Variants of a minibinder against SdhE

The target was the FAD assembly factor SdhE from Gammaproteobacteria.

Target sequence: MNIQDSDLSNIDRLRWQCRRGMLELDVLLEAFLEQHYSELSPRLQRLFIQLLGFPDPVIHAWCVGGEPPDDEEFSELIAAIRETSAC

Starting minibinder sequence: MSRIREEVIRRFMRYWPHAKRFLRRTGNLRVAKAWLRSLIKVFAKEAGLSDEEAEEVTEELVKELKEELRKFRKS

In silico complex, binder last:
């Protein structure tokens, strides 16, 4: 039950998963998905899919709340998400 | 010990089934520990728990995750 290669390209499912019910977070994640996800390496794409499975307070804290991830791999992904313009 | 510490733990326990499911699906204790630490930091800051006490709570809960992973391993 690891992330499959076919999961990496299921954009409609990922878009649904970006909707957490937290307006600022939802807008940021959806913008990142639409603007940058397809150009990520498969490694970063897998990390993004993993991130969407984390508890909402963690995703919010890392992406919006300014808390650094306590993990080297997710630090790279979160920095890219935080730099996304949601306009 | 403190009421604030117990509140942080109680709030985290709402996410305990999530942590267990994640470990069972992935076997990835490193990643589970990373977001557990972040979750506890968020709860501790909101409740007013010191950084030192938050780390103590984190370490206790990480021990519990390790025990769950042992139970998860192949039969």
């Amino acid at each position: 039950m690891n992330i499959q290669d076919s999961d990496l390209s299921n954009i409609d499912r990922l878009r649904w998963q970006c909707r957490r019910g937290m307006l600022e977070l939802d807008v940021l994640l959806e913008a990142f998905l639409e603007q940058h996800y397809s150009e990520l390496s498969p490694r970063l794409q897998r990390l993004f899919i993993q991130l969407l499975g984390f508890p909402d307070p963690v995703i919010h804290a890392w992406c919006v709340g300014g808390e650094p991830p306590d993990d080297e791999e997710f630090s790279e992904l979160i920095a890219a998400i935080r730099e996304t313009s949601a306009c | 010990m403190s009421r604030i510490r117990e509140e942080v733990i109680r709030r985290f326990m709402r996410y305990w089934p999530h942590a267990k499911r994640f470990l069972r699906r992935t076997g990835n204790l490193r990643v589970a520990k990373a977001w557990l630490r972040s979750l506890i930091k968020v709860f501790a800051k909101e409740a007013g728990l010191s950084d030192e006490e938050a780390e103590e709570v984190t370490e206790e809960l990480v021990k519990e995750l390790k025990e769950e992973l042992r139970k998860f391993r192949k039969s």

Every structure and binding effect described here was computed, not measured.

1. R30H replaced an arginine in binder helix 2 that formed salt bridges with target Asp71 and Glu73. In silico, the edit lowered affinity relative to the starting design. His30 lay against target Asp71 and hydrogen-bonded to it and to the Asp70 backbone. Both salt bridges were gone, although this variant alone could not show whether their loss or the histidine itself was responsible.

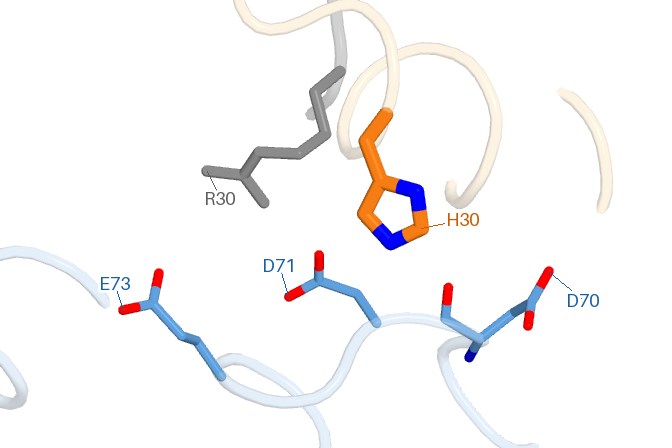
R30H with target Asp70, Asp71 and Glu73, showing the old side chain in gray, the new one in orange and target residues in blue. The close-ups each come from a single predicted structure, whose polar contacts are dashed; the description keeps to bonds found in a majority of the models.

2. A19L enlarged an alanine in binder helix 1 that had no lasting contact with the target. Summary for A19L: a large predicted setback. The variant could not be placed reliably on the target, leaving no contacts to explain the result. Leucine may have crowded the binder's own helices.

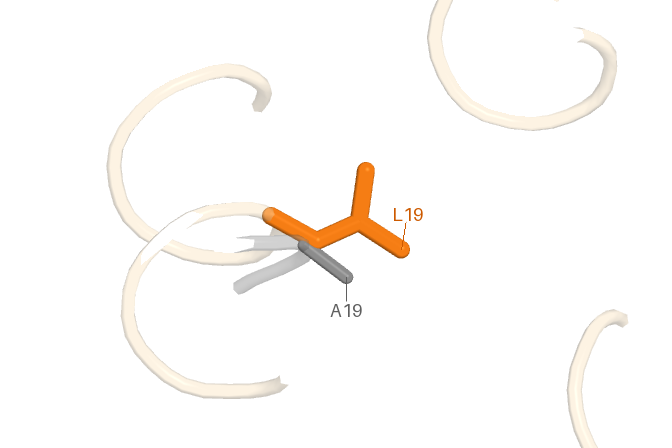
A19L, with no target residue near enough to be drawn.

3. R37H removed an arginine in binder helix 2 that was salt-bridged to target Asp70. The variant was predicted to be about on par with the running best, still the starting design, and was not kept. His37 hydrogen-bonded to the same aspartate and rested against it, perhaps compensating for the lost charge pair.

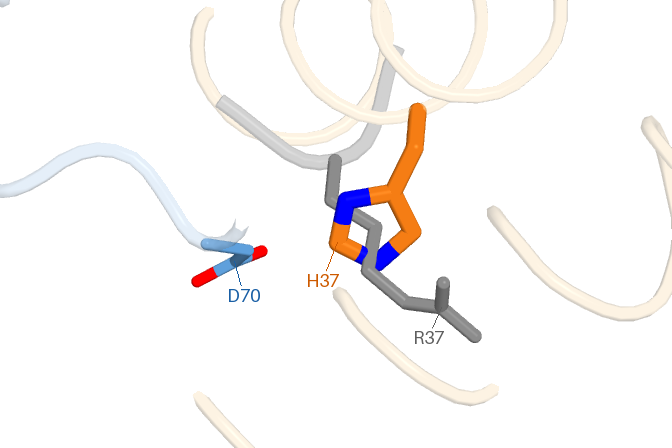
R37H beside target Asp70.

4. A34V changed an alanine in binder helix 2 that only grazed target Trp62, Asp70 and Asp71. In silico, affinity rose greatly, and this variant became the running best. Val34 packed against target Phe54, Trp62, Asp71 and Phe74, suggesting that its extra methyl groups filled a largely aromatic hollow. Contacts also shifted at binder Tyr15, Phe22, Val31 and Trp35, but the same shifts had accompanied R37H without benefit, so the valine's own packing was the likelier cause.

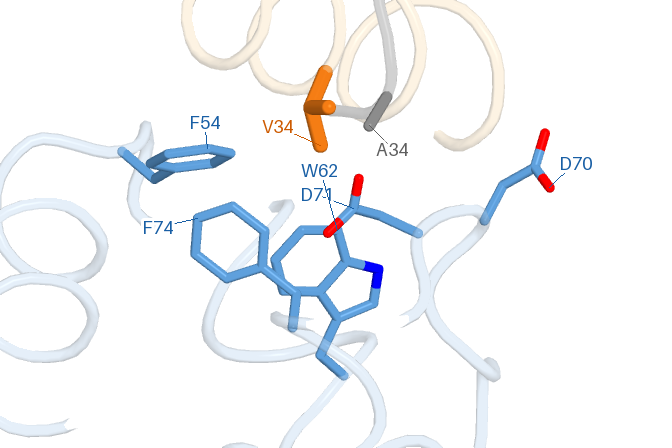
A34V among target Phe54, Trp62, Asp70, Asp71 and Phe74.

5. N28Y placed tyrosine in a binder loop, where asparagine had brushed target Gln50. Summary for N28Y: a predicted setback against the running best, which now carried A34V. Tyr28 made equally scant contact with that glutamine, so the larger ring added no evident packing. The contacts did not explain the decline.

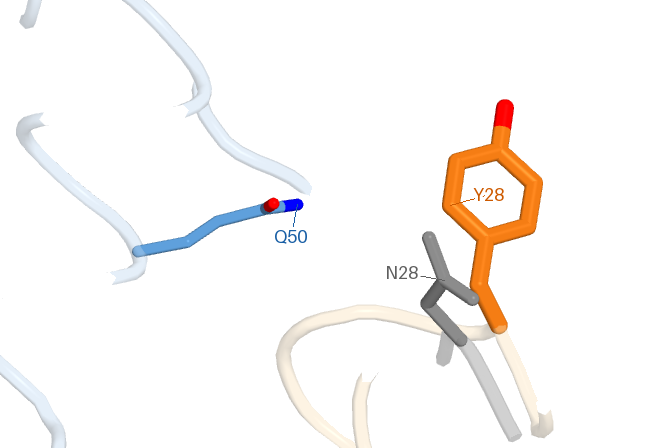
N28Y near target Gln50.

6. F22T replaced a phenylalanine in binder helix 1 that lay against target Gly53 and Phe54. The prediction was for a poorer binder than the running best. Thr22 only skimmed target Gly53 and no longer reached Phe54. A short, polar side chain probably could not cover the surface that the aromatic ring had buried.

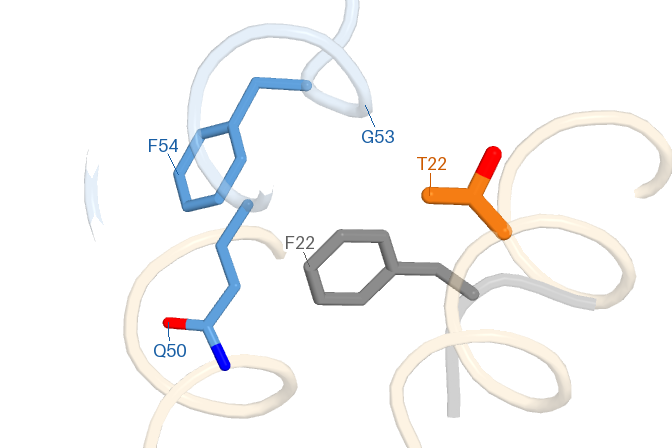
F22T with target Gln50, Gly53 and Phe54.

7. L39Y changed a leucine in binder helix 2 that sat against target Pro55, Pro57 and Val58. In silico, affinity fell sharply. Tyr39 retained only the Pro55 contact, while binder Tyr15 lost its packing against that proline and binder Lys41 lost its salt bridge to target Glu67. The long, rigid ring probably fitted this nonpolar patch badly and disturbed its neighbors.

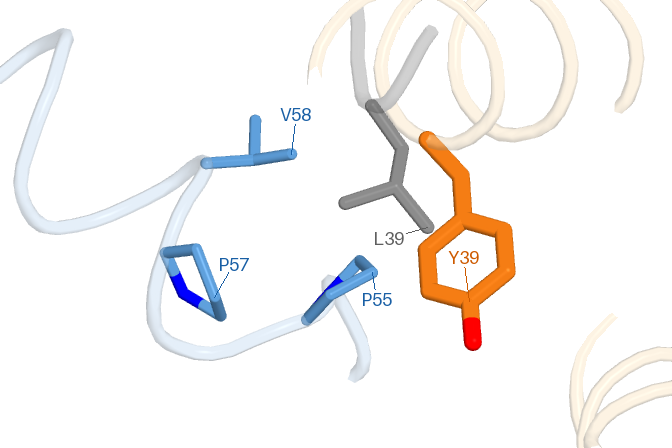
L39Y with target Pro55, Pro57 and Val58.

8. R30E reversed the charge of binder Arg30, which paired with target Asp71 and Glu73. Summary for R30E: a roughly neutral change in predicted binding, not carried forward. Glu30 had no persistent target contact, and binder Val34 lost touch with target Trp62. The arginine's salt bridges therefore appeared dispensable, and their loss alone was an unlikely explanation for the R30H result.

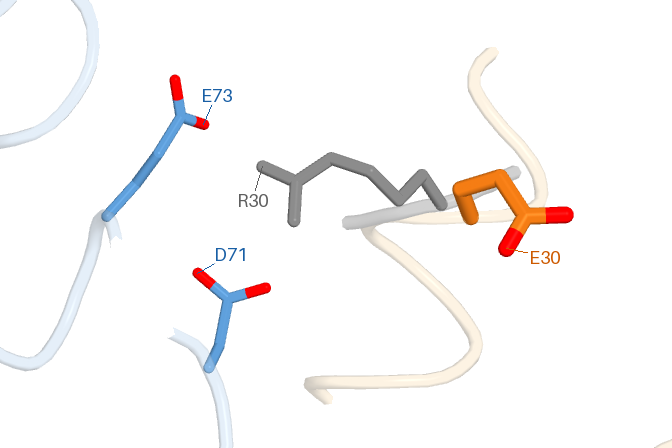
R30E with target Asp71 and Glu73.

9. S38A removed the hydroxyl from a serine in binder helix 2 that nestled against target Val58 and Trp62. The variant was expected to bind about as well as the running best, so serine stayed. Ala38 touched the same two residues, suggesting that a small side chain sufficed here with or without a polar group.

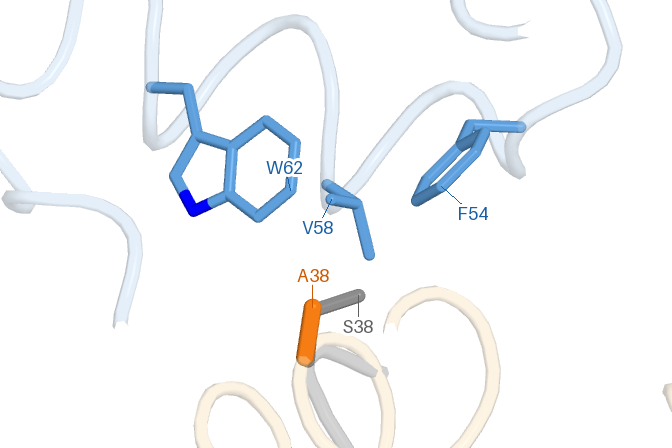
S38A with target Phe54, Val58 and Trp62.

10. L39A shortened binder Leu39, which contacted target Pro55, Pro57 and Val58. In silico, affinity was essentially unaltered, and leucine was retained. Ala39 made only glancing contact with target Pro55 and Val58. Elsewhere, binder Phe22 traded target Phe54 for Ile49, binder Thr26 gained a backbone hydrogen bond to target Gln50, binder Phe43 reached target Pro55, and binder Val34 lost target Trp62. This resettling may have offset the missing leucine packing.

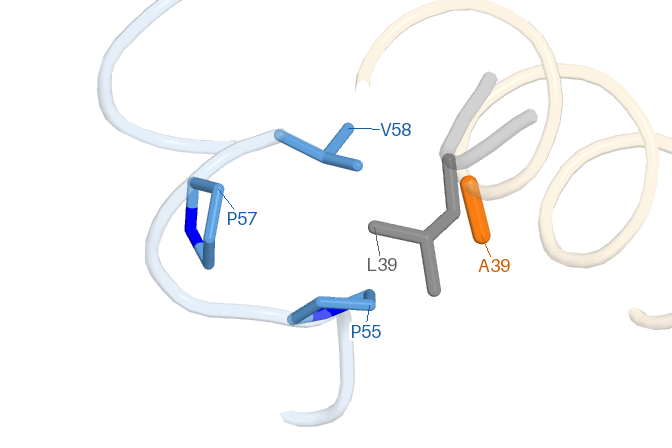
L39A with target Pro55, Pro57 and Val58.

11. L39K put a charged side chain in place of the same binder leucine, facing target Pro55, Pro57 and Val58. Summary for L39K: a severe predicted setback. No dependable bound arrangement emerged. Burying lysine against nonpolar residues would plausibly cost it its hydration. Together, the variants at this position suggested that it tolerated a smaller side chain far better than a bulky ring or a positive charge.

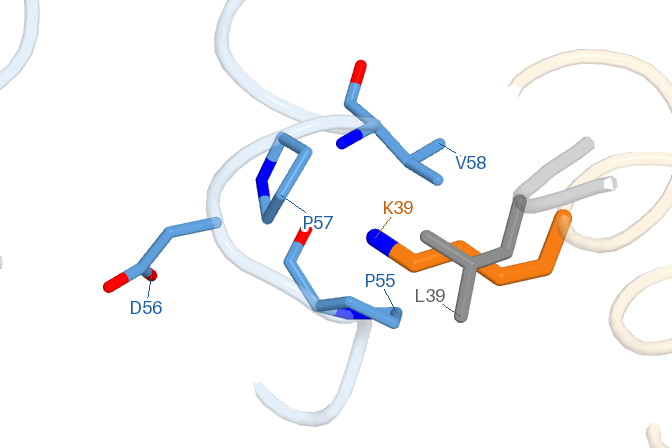
L39K laid onto the earlier design's pose, with target Pro55, Asp56, Pro57 and Val58.

12. R25L replaced an arginine in binder helix 1 that shared a backbone-to-backbone hydrogen bond with target Met1 and lay near the like charge of target Arg13. The variant was predicted to be roughly level with the running best and was not kept. Leu25 preserved the hydrogen bond and added packing against the methionine. Removing the positive charge was apparently not enough to help, even with that extra contact.

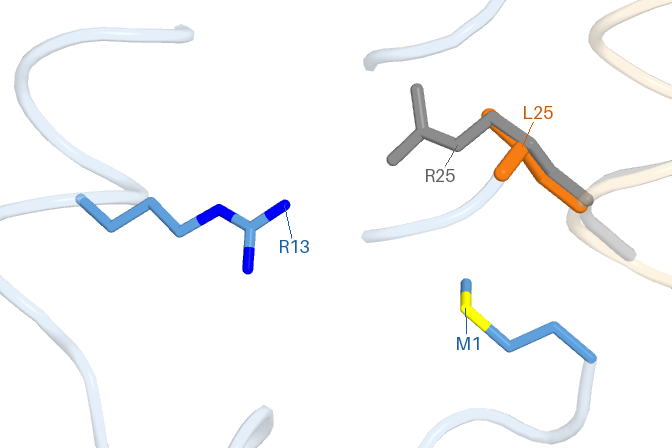
R25L with target Met1 and Arg13.

13. R25E made the same position acidic, replacing the binder arginine that lay by target Met1 and Arg13. In silico, affinity rose, and the edit joined A34V in the running best. Glu25 formed backbone-to-backbone hydrogen bonds with target Met1 and Asn2 and packed against Met1. Since leucine had not helped, the gain may have come from the added hydrogen bond or from negative charge near target Arg13, although no salt bridge to it was seen.

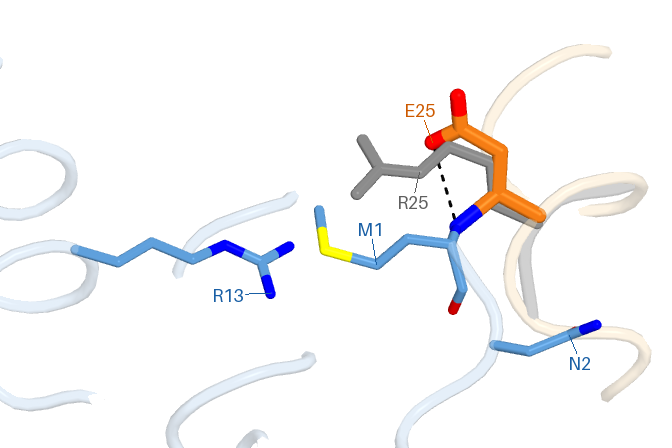
R25E with target Met1, Asn2 and Arg13.

14. S38W introduced tryptophan at binder Ser38, which sat against target Val58 and Trp62. Summary for S38W: a major predicted setback. Trp38 reached target Val58, Ala61, Trp62 and Glu67, and binder His18 and Trp35 also gained contacts. However, binder Val34 lost target Phe54, binder Leu39 lost target Pro55, and binder Trp35 lost its hydrogen bond to the target Gly53 backbone. The large ring probably wedged helix 2 out of its seat, at a cost the new contacts could not repay.

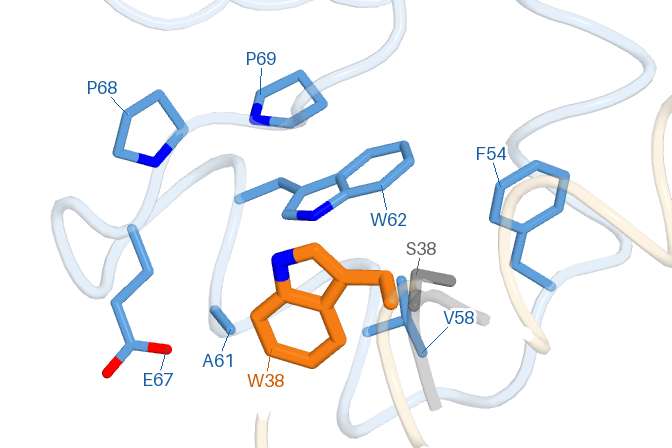
S38W with target Phe54, Val58, Ala61, Trp62, Glu67, Pro68 and Pro69.

15. H18D changed a histidine in binder helix 1 that had no sustained target contact in the running best. Predicted binding was about the same, and the edit was not adopted. Asp18 likewise found no stable partner, consistent with a position that contributed little in this arrangement.

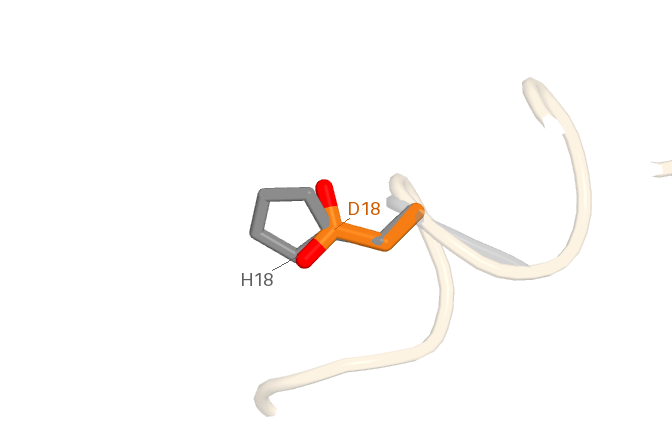
H18D, with no target residue close enough to show.

16. W35V replaced a tryptophan in binder helix 2 that hydrogen-bonded to the backbone of target Gly53 and lay across Phe54 and Pro55. In silico, affinity dropped steeply. Val35 still touched target Phe54 and Pro55 but lacked the hydrogen bond. Binder Val34 lost target Phe54 and Phe74, and binder Val31 lost target Gln50, although binder Ser38 gained a hydrogen bond to target Trp62. The indole's breadth and its NH donor probably anchored the helix so that its neighbors could pack.

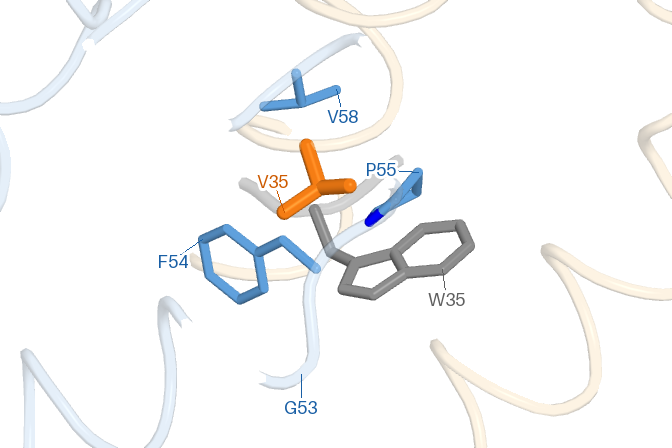
W35V with target Gly53, Phe54, Pro55 and Val58.

The best design overall carried A34V and R25E. It was predicted to bind far better than the starting design, and its interface was modelled with confidence.

Final sequence: MSRIREEVIRRFMRYWPHAKRFLRETGNLRVAKVWLRSLIKVFAKEAGLSDEEAEEVTEELVKELKEELRKFRKS

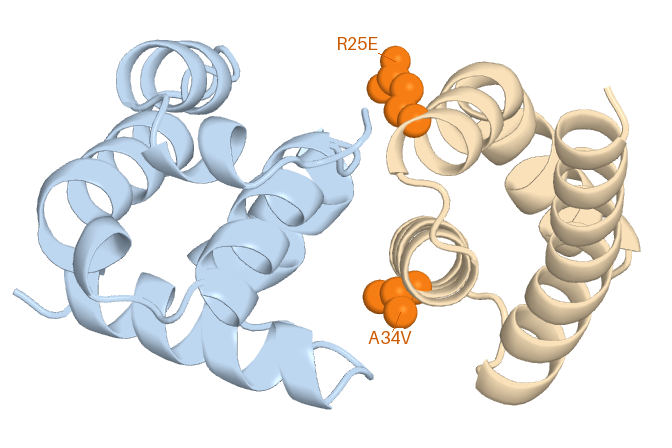
The whole final complex, with the target in pale blue, the binder in pale orange and the side chains changed by R25E and A34V as orange spheres.

The predictions favor a binder whose helix 2 fits closely against the nonpolar surface formed by target Phe54, Pro55, Pro57, Val58, Trp62 and Phe74. On the binder, that means valine at 34 among the target's aromatic rings, tryptophan at 35 for packing and a hydrogen bond to the target backbone, and phenylalanine at 22 reaching in from helix 1. Binder position 38 suits a small residue, serine or alanine, while 39 accepts leucine or alanine. Glutamate is preferred at 25, near the target's N-terminus and Arg13. Binder Tyr15, Val31 and Val42 add packing, and binder Lys41 and Lys45 add salt bridges, though none of these was varied. The salt bridges of binder Arg30 and Arg37 appear individually dispensable.

The predictions argue most strongly against bulky rings at binder positions 38 and 39, lysine at 39, leucine at 19 and shrinking Trp35 to valine. They also disfavor threonine at 22, tyrosine at 28 and histidine at 30.